Mutational analysis of a minibinder against the response regulator PleD

The binder covered a surface of PleD, from Methanoregula sp. PtaU1.Bin051, formed by a helix near the N-terminus, a neighbouring loop and the start of a later helix. This surface had a hydrophobic centre bordered by acidic and basic residues. The 76-residue minibinder met it with helices 3 and 4 and the loop between them. All structures and binding effects described here were inferred by computation, and none was observed experimentally.

Target sequence: MPTILIVDDDPDIADVFRIFLADEGHTALTASGGIQCLKMLQGISPDLILLDLIMHPMDGWTTLKAIKDNPDTKEIPVIMITGKPQFEEERQLYSPLYYEYLTKPIRRTELCAAVNTALSAP

Starting binder sequence: MFERDLDRASREIAEELRRFGVPPSEIERFLATFRSLARRGAGRYELFRAAHNAFEDVDIVRTIVRLIKEFFRRLQ

Each variant was made from the template, meaning the best design up to that point. All mutations were in the binder.

1. E56G removed a loop glutamate that lay against target R107 and R108, formed a salt bridge with R108 and hydrogen-bonded to the backbone of R108 and T109. The resulting interface was predicted to be less stable, and the template was kept. The variant could not be placed reliably on the target, but the loss of side-chain bonds and a more flexible loop were plausible causes.

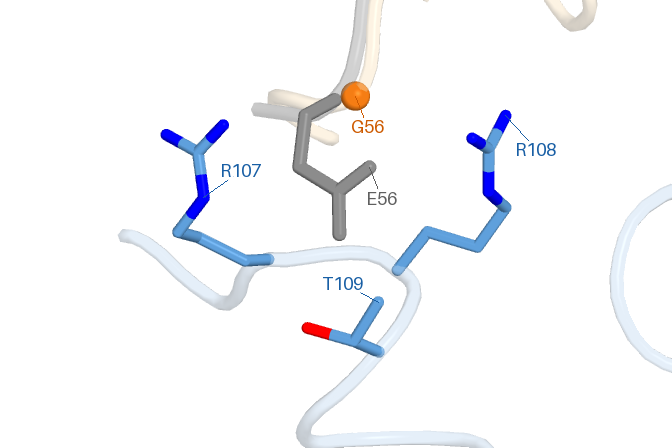
E56G beside target R107, R108 and T109, with the old side chain in gray, the new residue in orange and target residues in blue. Each close-up shows one of several predicted models, with close polar atoms joined by dashes; a bond that most other predictions lack is treated as absent in the text.

2. R66K exchanged one basic residue for another in helix 4, where the arginine rested against target D12. The modelled complex showed essentially unchanged binding, and R66 was retained. Lysine made the same contact, suggesting that the guanidinium group was not specifically needed.

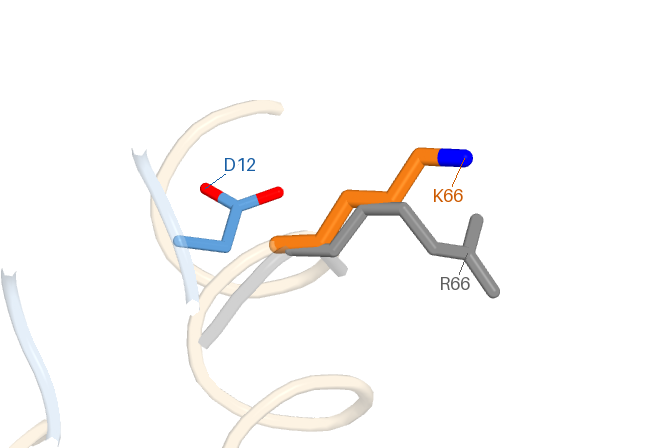
R66K beside target D12.

3. D59L replaced a helix 4 aspartate that formed a salt bridge with target K104. Predicted affinity was roughly maintained relative to the template, which stayed in place. Leucine lay against target P105 instead, and in this template the nonpolar contact may have offset the lost charge pair.

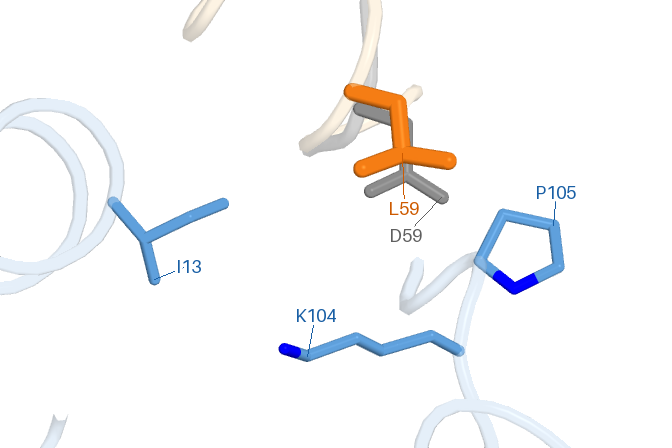
D59L with target I13, K104 and P105.

4. D57E lengthened a loop residue that only grazed target P105 and I106. With this mutation the binder was expected to bind better, and the variant became the template. Glutamate packed against target P105, probably because its extra methylene gave it more reach at the same charge.

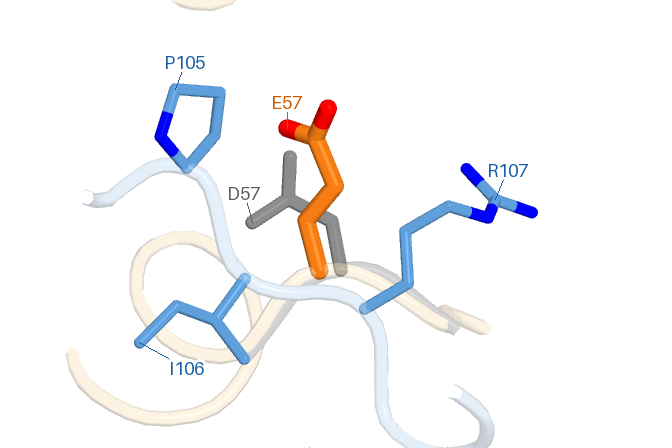
D57E with target P105, I106 and R107.

5. F55W enlarged a loop residue whose backbone hydrogen-bonded to target R108. The mutation was a predicted loss for binding and was discarded. Tryptophan made only marginal contact with that arginine, so the larger ring may have shifted the loop out of hydrogen-bonding position.

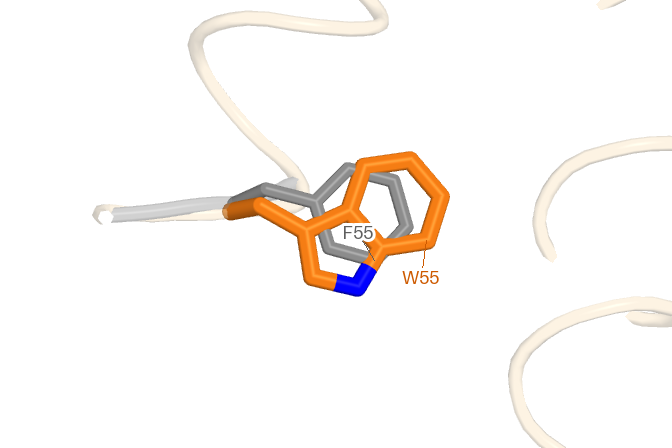
F55W, with no target residue near enough to be drawn.

6. K69E reversed the charge of a helix 4 lysine that formed salt bridges with target D12 and D15. The interface was computed to be far less stable, and K69 was kept. No dependable binding arrangement emerged. A carboxylate facing these aspartates would presumably have turned attraction into repulsion.

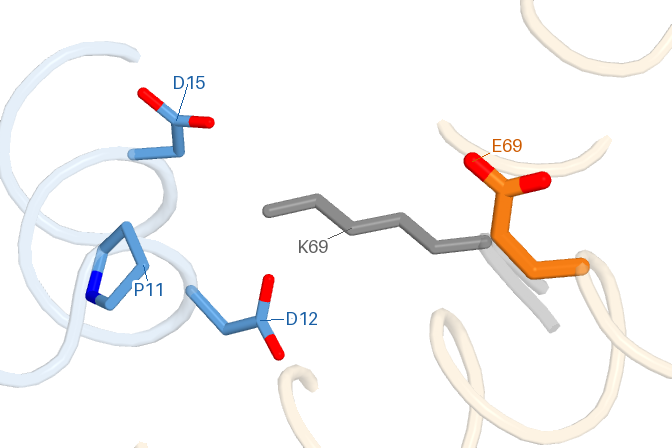
K69E with target P11, D12 and D15.

7. Y45E replaced a helix 3 tyrosine that had touched target R18 in the starting design but had no persistent contact in the template. The modelled complex showed greatly improved binding, and the template now carried Y45E+D57E. Glutamate formed a salt bridge with target R18, which suggested that an opposite charge held this arginine better than an aromatic ring did.

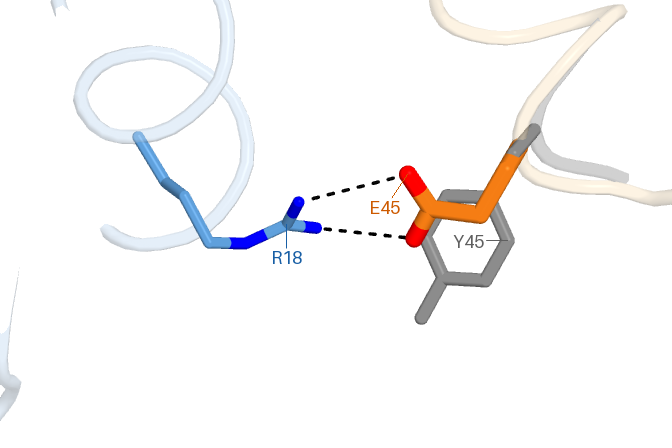
Y45E beside target R18.

8. R8L altered a helix 1 residue that made no lasting contact with the target. Computed affinity remained about that of the template, and the mutation was not adopted. Leucine was equally uninvolved, as would be expected of a position outside the interface.

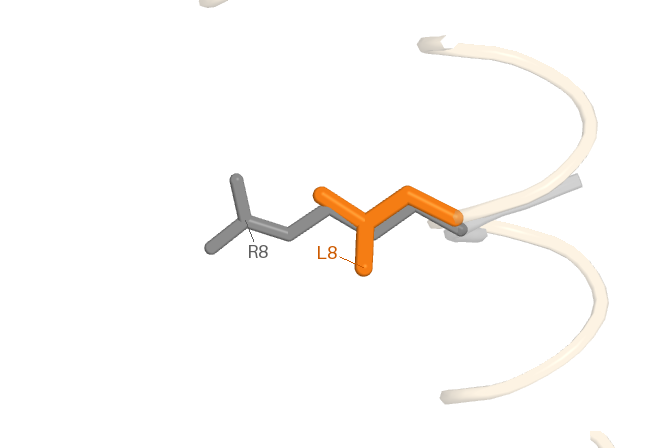
R8L, with no target residue within drawing distance.

9. D59L was tested again, now on the Y45E+D57E template, where the aspartate still paired with target K104. This binder was predicted to bind worse, so D59 stayed. Leucine touched target K104 without a salt bridge and lacked the P105 contact seen in variant 3, perhaps leaving the lost charge pair uncompensated.

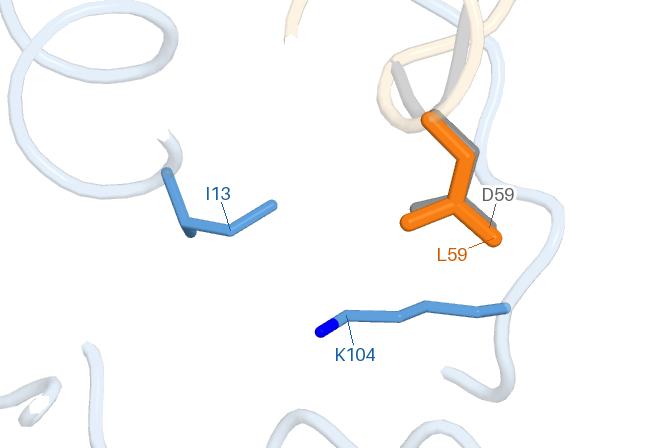
D59L with target I13 and K104.

10. E56Y put an aromatic ring in place of the glutamate that paired with target R108 and hydrogen-bonded to the backbone of target T109. It was a computed loss for binding and was set aside. Tyrosine preserved the packing against target R107 and R108 and the main-chain bond to R108, but lost the salt bridge and the T109 bond. Packing apparently could not substitute for the carboxylate's polar interactions.

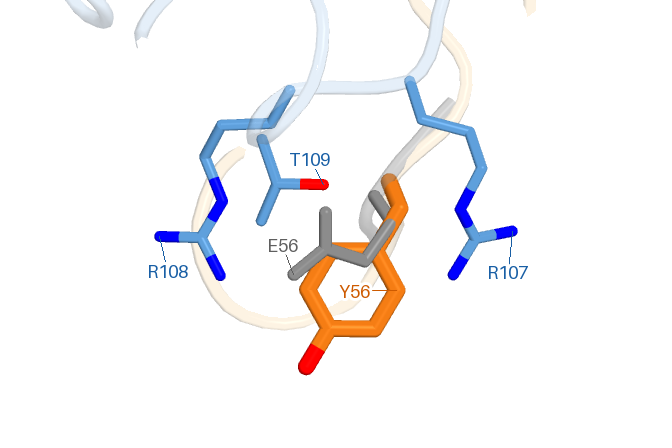
E56Y with target R107, R108 and T109.

11. E45M replaced the helix 3 glutamate that paired with target R18. The modelled interface was less stable, and E45 was retained. Methionine leaned on target I19 instead, a nonpolar contact that seemed to be worth less than the salt bridge. Like the comparison with tyrosine, this pointed to negative charge as the useful property here.

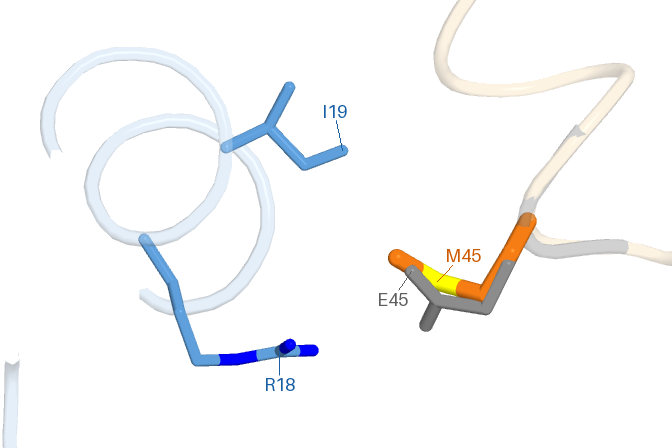
E45M with target R18 and I19.

12. E56K reversed the charge of the loop glutamate that engaged target R107, R108 and T109. The complex showed severely impaired binding in the prediction, and the template was unchanged. Lysine kept the packing and the main-chain bond, but lost the same polar contacts as tyrosine and also brought a positive charge close to target R108. That repulsion probably explained why it fared worse than either glycine or tyrosine.

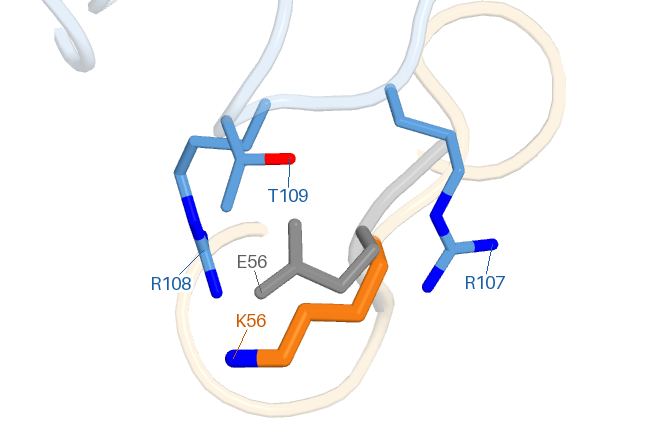
E56K with target R107, R108 and T109.

13. F48L shortened a helix 3 side chain that rested on target I19. Predicted affinity fell sharply relative to the template, and F48 was kept. Leucine had no stable contact with the target, and binder E45 lost its salt bridge to target R18. Binder H52 gave up its hydrogen bond to target D23 and its packing against R108, while gaining contact with target V16. The aromatic ring thus appeared to seat much of helix 3.

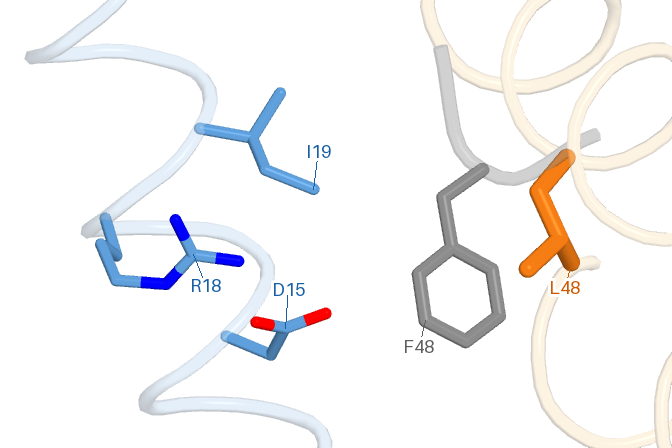
F48L with target D15, R18 and I19.

14. H52G removed a helix 3 side chain that touched target I19, F20, D23 and R108 and hydrogen-bonded to D23. The binder was expected to bind better, and the template became Y45E+H52G+D57E. Glycine kept only the backbone hydrogen bond to target R108. Binder E56 also lost its packing and salt bridge with that arginine, and binder V65 lost contact with target V16. These losses did not explain the improvement, although relief of crowding was one possibility.

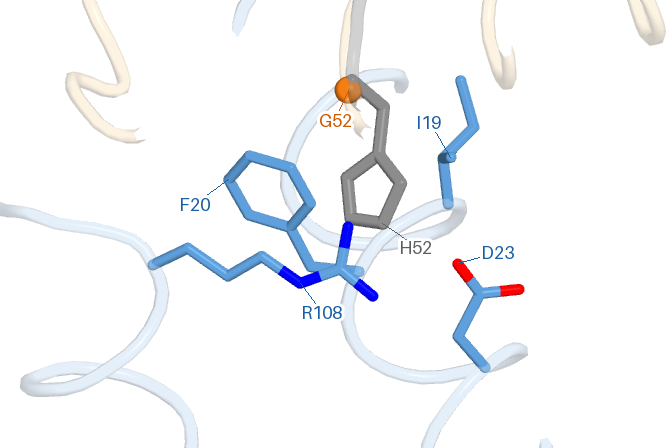
H52G with target I19, F20, D23 and R108.

15. F48Y added a hydroxyl to the ring that lay on target I19. The mutation was predicted to be about neutral for binding and was not carried forward. Tyrosine preserved the contact, and binder E56 gained a hydrogen bond to target T109 without evident benefit. Together with F48L, this suggested that the ring itself was what mattered.

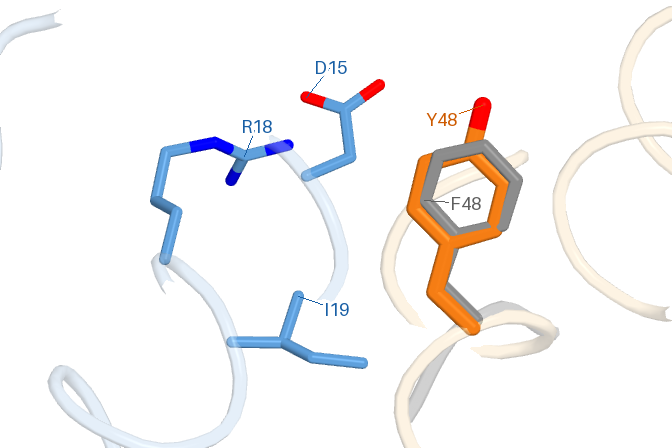
F48Y with target D15, R18 and I19.

16. V58F enlarged a helix 4 valine that sat among target V16, F17, F20 and I106 and shared a main-chain hydrogen bond with I106. The interface was predicted to be much less stable, and V58 stayed. Phenylalanine kept all these contacts and added target I13, so lost contacts could not account for the result. The ring may have been too bulky for a hollow that valine already filled.

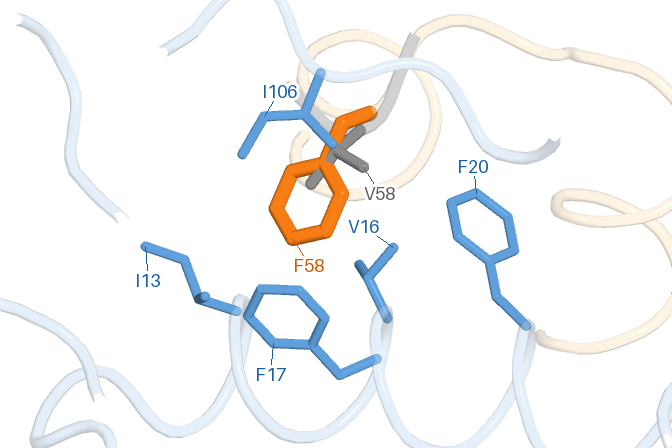
V58F among target I13, V16, F17, F20 and I106.

17. R62N replaced a helix 4 arginine that formed salt bridges with target D10 and D12 and lay against D12 and I13. The modelled complex showed greatly impaired binding, and the mutation was rejected. Asparagine kept the packing, and binder V65 regained contact with target V16, but the salt bridges disappeared. A short, neutral amide was probably a poor partner for this acidic patch.

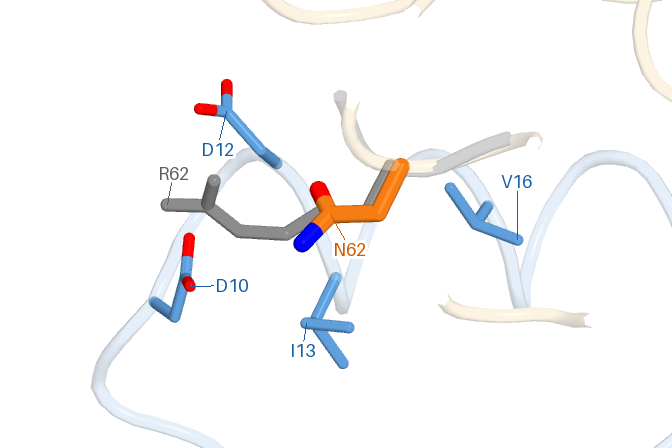
R62N with target D10, D12, I13 and V16.

The best design overall carried Y45E+H52G+D57E. It was predicted to bind far better than the starting design, and its interface was modelled with confidence.

Final binder sequence: MFERDLDRASREIAEELRRFGVPPSEIERFLATFRSLARRGAGREELFRAAGNAFEEVDIVRTIVRLIKEFFRRLQ

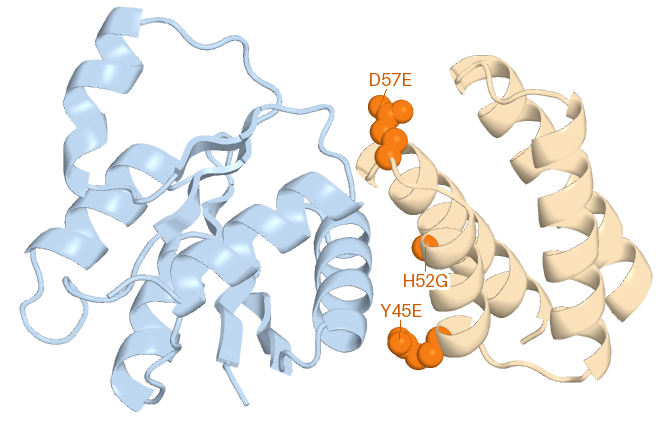
The final complex, with the target in pale blue, the binder in pale orange and the side chains that differ from the start as orange spheres.

The predictions favored a binder that matched the charged borders of this site. Binder R62 and K69 supplied long, positive side chains to target D10, D12 and D15, and neutralizing the former or reversing the latter was very costly. Position 66 accepted either arginine or lysine. Acidic residues were preferred opposite the target's basic ones: glutamate at 45 for target R18, glutamate at 56 for the R107–T109 segment and, depending on the template, aspartate at 59 for K104. In the final design, binder E56 held its segment through packing and hydrogen bonds to the target backbone, without the salt bridge, and D59 was no longer among the contacts.

At the hydrophobic centre, the predictions favored a close match in size. A compact valine suited binder position 58, with V61 beside it on target V16 and F20, whereas position 48 called for an aromatic ring over target I19. Glutamate was preferred to aspartate at 57, and glycine to histidine at 52, the latter for unclear reasons. The changes to avoid were added bulk at 55 or 58, loss of the ring at 48, loss of the acid at 45 or 56, and any charge placed against a like charge on the target.